Client: The target is the molybdopterin synthase sulfur carrier subunit from Actinomycetes: MIAVRYFAGAREAAGTPGEQLEGPTSVAALRAALTDAHPGLATVLPRCTLLVAGSRTTDDAAPVPDGVTVDVLPPFAGG

The starting minibinder is: SAEKLRRVRRKVLKKFKLSKKERRFVLNMFKLLIKTYEEALESEPPSKAMNIIIKTVEDEADKYFDKIIKFVHNELVKLGKQ

Predicted complex (target, then binder):
Amino acid sequence: MIAVRYFAGAREAAGTPGEQLEGPTSVAALRAALTDAHPGLATVLPRCTLLVAGSRTTDDAAPVPDGVTVDVLPPFAGG
Amino acid sequence: SAEKLRRVRRKVLKKFKLSKKERRFVLNMFKLLIKTYEEALESEPPSKAMNIIIKTVEDEADKYFDKIIKFVHNELVKLGKQ
């Protein structure tokens, strides 16, 4: 299982502090699955930083191994 | 507690002559950092919670090359070493 944790505006948009999904997967597939599960994420999630096991992702093709935690961090508000 | 983050916010507000737009950005940035830190503390010790917000600031610092964001990053790294 992959543990997903949502923070700040991403938590509000998801309506939950977190969830678990089957792994392994990719960052791209994970973003799609989270949006399917939580339609409220549709506008914010493309702008979020994902930390995979504490490391920033730079590539949506990057792997997300089974057993890791993914942190979903919304962007700073532009101003 | 997030008091150390509020101290960094005060340092930024004192150090830089901020336009109205820049001040709003700084205030919104710290609102996000404080909320993220408090939520991370629900399941992480303070050092790991600080590291999560350091990673958030690193992402923004890489994009903007902004002296204010870099100053904030440096201050958070110092807090993470305590």

Where do they meet?

Consultant: Binder helices 2 and 3 cover the target's hydrophobic F7, L51, L73 and F76, while acidic side chains pair with its R5, R11 and R56. All structures and outcomes here are predictions, with no measured affinities behind them.

Client: What about binder substitutions K21T, K35F, E39W and I52M? K21 has no steady partner, K35 touches target A8, and I52 touches L73. E39 meets F7 and R11 and hydrogen-bonds to A8's backbone.

Consultant: This candidate ranks far lower and cannot be placed reliably. Losing E39's hydrogen bond may contribute, but no substitution is isolated.

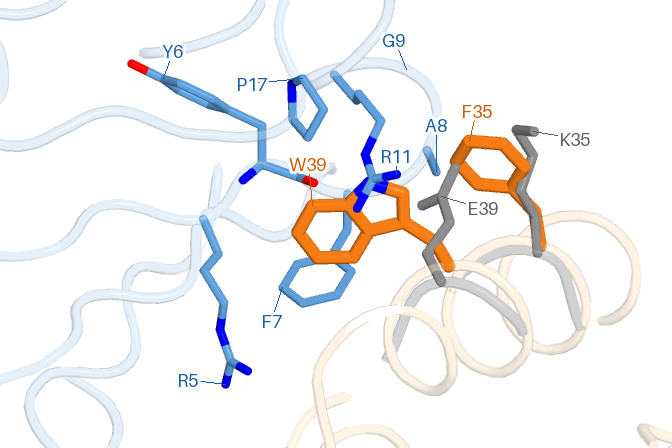
E39W and K35F overlaid on the earlier pose near target F7, A8 and R11, with old side chains gray, new ones orange and target residues blue. Each close-up shows one of several predicted models, with close polar atoms joined by dashes; some don't hold up in repeat predictions, and the text doesn't count them.

Client: And F25H, L32Y, E39D and I52Y? Besides changing E39 and I52 again, that alters helix 2 contacts with target F76.

Consultant: Computed binding goes down sharply, leaving the pose uncertain. Aspartate may be too short to reach target A8, though any of these substitutions could matter.

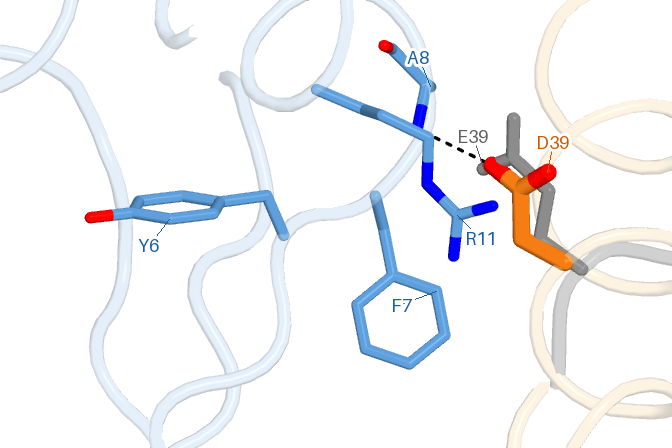
E39D near target F7, A8 and R11.

Client: What about I52H alone, where helix 3 meets target L73?

Consultant: It ranks far worse, with no dependable placement. Polar histidine probably suits this hydrophobic strand surface poorly.

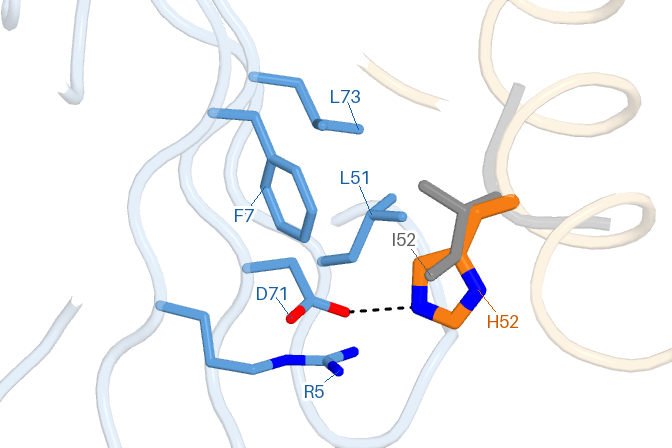
I52H near target F7, L51 and L73.

Client: And M29D, where helix 2 rests against target F76?

Consultant: Predicted affinity is lower. D29 touches F76 and A77, while binder F25 shifts from F76 to G79. The aromatic ring probably prefers methionine to a charge.

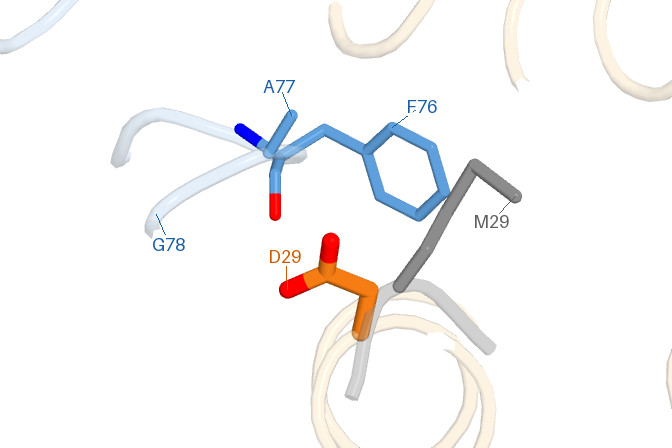
M29D beside target F76 and A77.

Client: Binder loop residue E44 forms a salt bridge with target R5. How does E44N fare?

Consultant: It ranks lower. The shorter, neutral asparagine only grazes R5, suggesting that the charge pair matters.

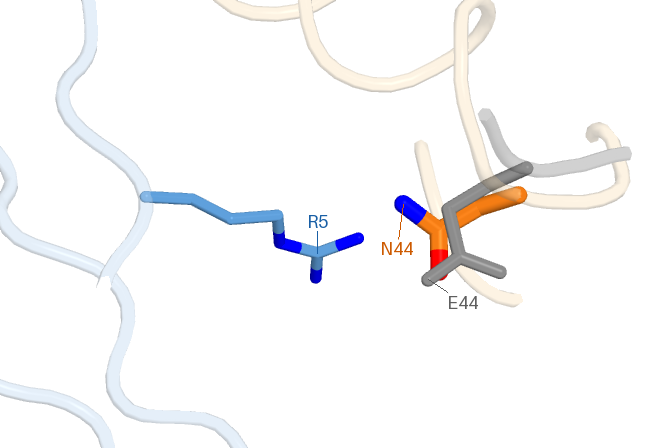
E44N beside target R5.

Client: What about L33R, E39W, S43R and E58D? L33 touches target F76, E39 meets F7, A8 and R11, S43 hydrogen-bonds to R5, and E58 brushes R56.

Consultant: Predicted affinity is much lower, and no trustworthy pose emerges. Arginine might be repelled by R5 or poorly accommodated beside F76, but the effects cannot be separated.

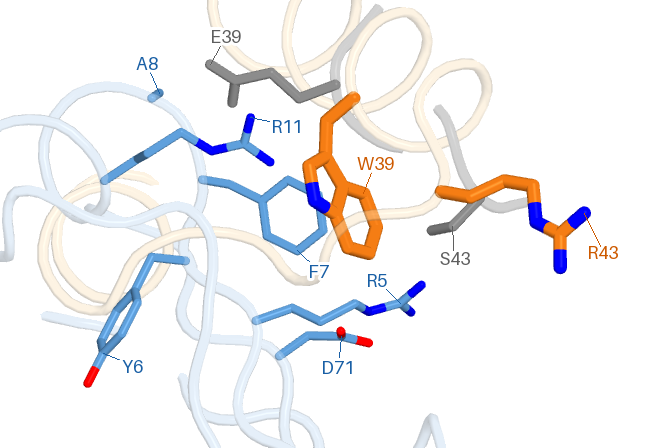
E39W and S43R overlaid on the earlier pose near target R5, F7 and R11.

Client: And F25Y, at a helix 2 contact with target F76?

Consultant: The ranking is about the same. Tyrosine hardly reaches F76, so this contact may be dispensable.

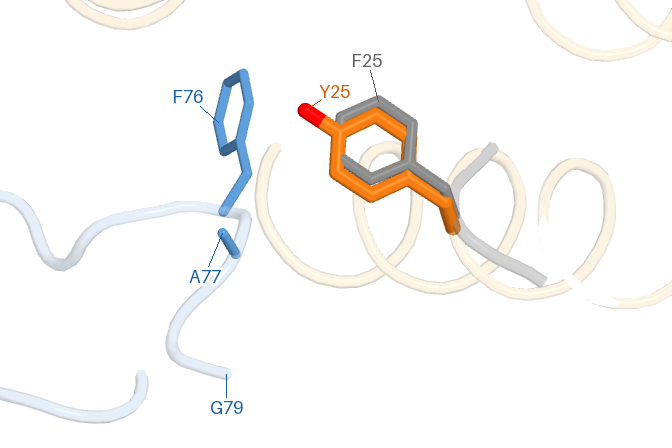
F25Y near target F76, A77 and G79.

Client: K55 on helix 3 lies against target L51. What does K55S do?

Consultant: Computed binding is essentially unchanged. Serine still touches L51, so lysine's length and charge appear unnecessary.

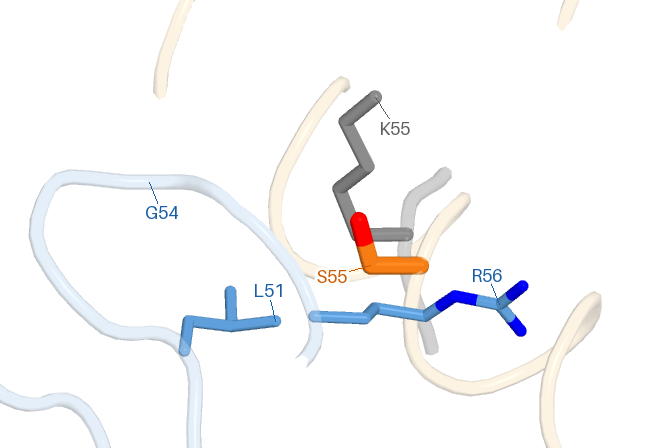
K55S near target L51, G54 and R56.

Client: How about A40W, where helix 2 touches target F7?

Consultant: It ranks worse, without a reliable pose. Tryptophan probably crowds a space that fits alanine. The starting sequence remains the working design.

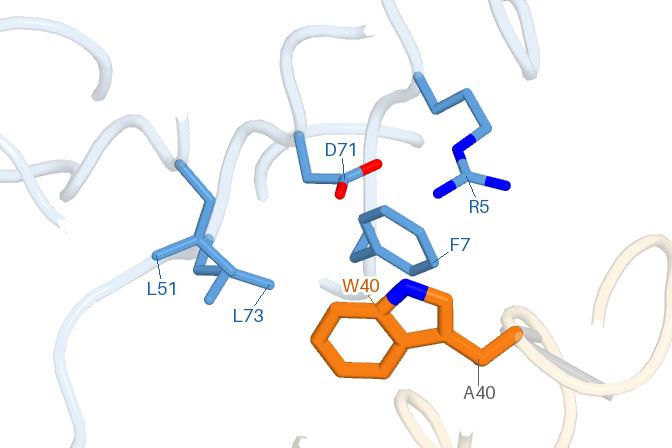
A40W near target R5, F7 and L73.

Client: And K35N, A40I, E44L and E60K? The original residues touch target A8, F7, R5 and F76, respectively.

Consultant: That candidate ranks far lower, and its placement is unresolved. Removing acids and adding lysine near an arginine-rich site may hurt, as may bulk at position 40.

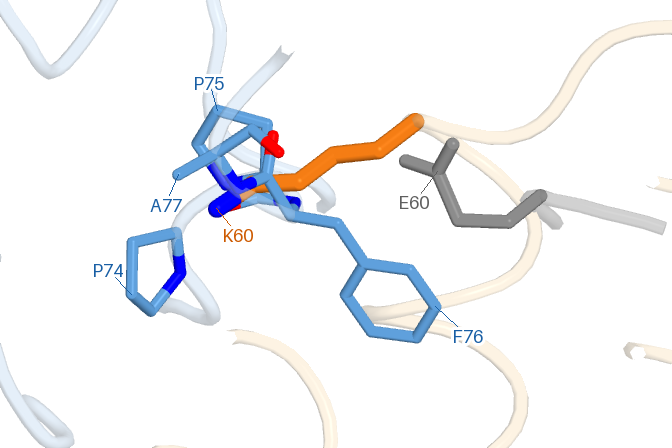
E60K overlaid on the earlier pose near target P74, P75 and F76.

Client: T56 on helix 3 touches target F76. What about T56Y?

Consultant: Predicted affinity is much higher, and this becomes the working design. Tyrosine spans target L73, P74 and F76 and hydrogen-bonds to P74's backbone, probably filling space that threonine leaves open. Binder I52 loses L73, but E58 gains contact with target R56, and K63 bonds to R47's backbone.

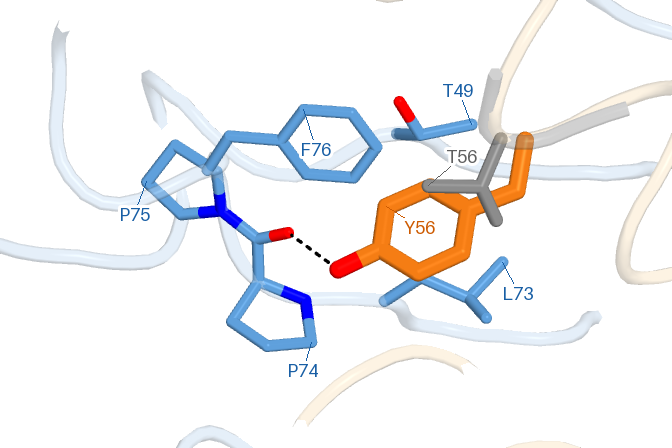
T56Y beside target L73, P74 and F76.

Client: Nearby, binder E58 now forms a salt bridge with R56. How does E58H compare?

Consultant: It ranks about level, so E58 stays. Histidine only skims R56, perhaps tolerably because binder D59 and D62 already pair with that arginine.

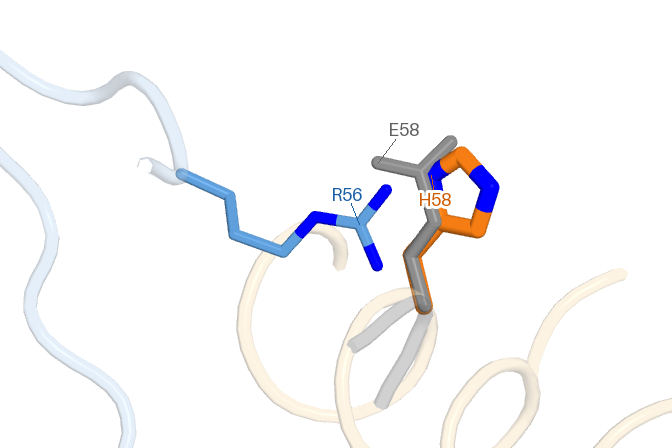
E58H beside target R56.

Client: And F25D, replacing the ring that touches target F76?

Consultant: Computed binding goes up, and the working design takes it. D25 has no lasting target contact, so the contacts don't explain the gain.

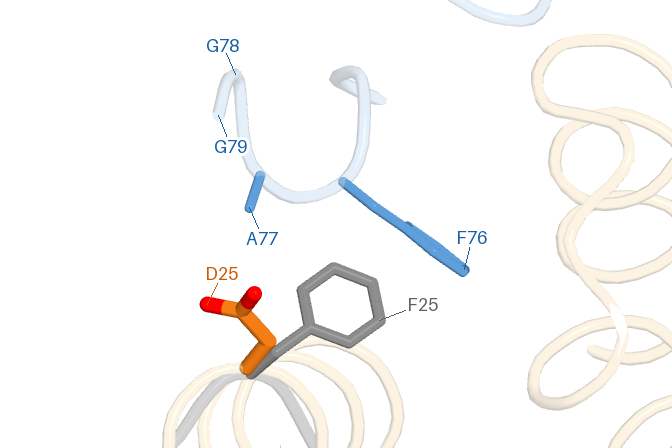
F25D near target F76, A77, G78 and G79.

Client: What about E60Q, D62E, Y64Q and F71K? On helix 3, E60 touches target P75 and F76 and bonds to F76's backbone, D62 pairs with R56, and Y64 grazes P75. F71, on helix 4, has no steady partner.

Consultant: The candidate ranks higher and becomes the working design. Q60 keeps those contacts and adds hydrogen bonds to target T49 and R47's backbone. Q64 bonds to F76's backbone, E62 retains the salt bridge, and K71 stays unengaged. Binder Y56 gains T49 and V57 gains F76, while E58's salt bridge and K63's hydrogen bond disappear. Glutamine both donates and accepts hydrogen bonds, which may suit these target loops, but no substitution earns separate credit.

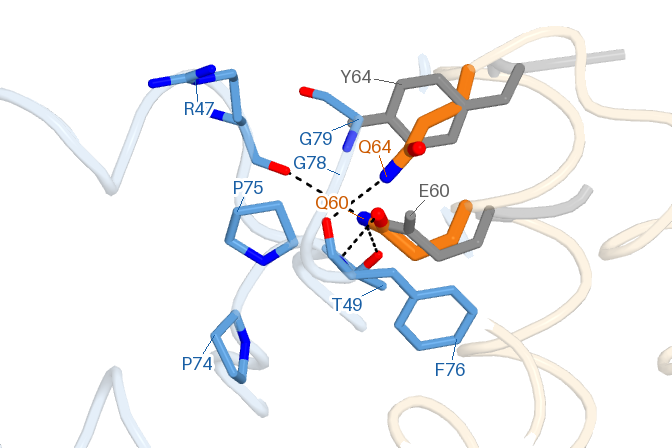
E60Q and Y64Q near target R47, T49, P75 and F76.

Client: And I52V, E58R, D59F and Q64E, along helix 3? I52 now touches target L51, E58 touches R56, D59 bonds to T49 and R56, and Q64 to F76's backbone.

Consultant: Computed binding goes down steeply. V52 only brushes target R5 and D71, R58 and E64 disengage, and F59 lies against L51 and R56 without aspartate's bonds. Binder E44, K55 and Y56 also lose some packing. The missing polar bonds plausibly contribute.

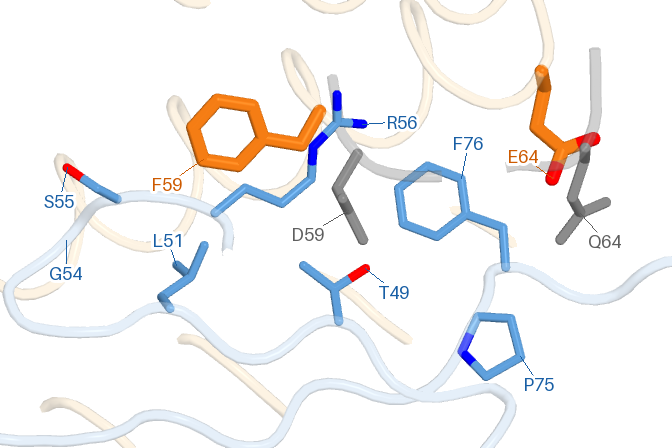
D59F and Q64E near target T49, L51, R56 and F76.

Client: What about D59L alone, replacing that partner of target T49 and R56?

Consultant: It ranks worse. Leucine touches both but forms neither the hydrogen bond nor the salt bridge, suggesting that the carboxylate matters. Binder Y56, V57 and E58 lose contacts too, although K63 regains its bond to target R47.

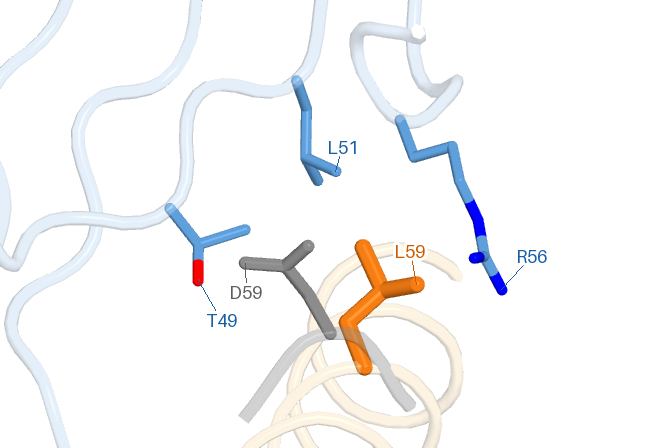
D59L near target T49, L51 and R56.

Client: Which design ranks best overall?

Consultant: The one carrying F25D, T56Y, E60Q, D62E, Y64Q and F71K. It ranks far above the start, with a confidently predicted interface: SAEKLRRVRRKVLKKFKLSKKERRDVLNMFKLLIKTYEEALESEPPSKAMNIIIKYVEDQAEKQFDKIIKKVHNELVKLGKQ

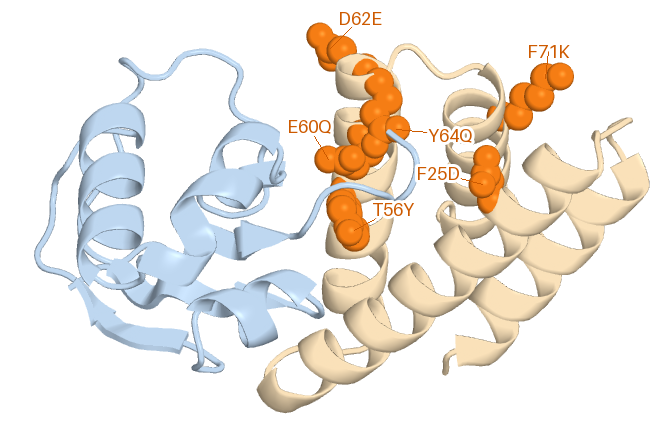
The final complex, with the target pale blue, the binder pale orange and side chains that differ from the start as orange spheres.

Client: So what does this target want from a binder?

Consultant: The predictions most clearly favor tyrosine at binder position 56, covering target L73, P74 and F76 and bonding to the backbone. Around it, they favor hydrophobic M29 against F76, hydrophobic I52 on the strand surface, and small A40 against F7. Acids at 44 and 59 suit target R5 and R56. Glutamines at 60 and 64, and keeping E39, have support only from combined substitutions.

Serine at 55 and histidine at 58 are tolerated, and position 25 needs no aromatic ring. The predictions argue against aspartate at 29, histidine at 52, bulk at 40, and neutralizing the acids at 44 or 59.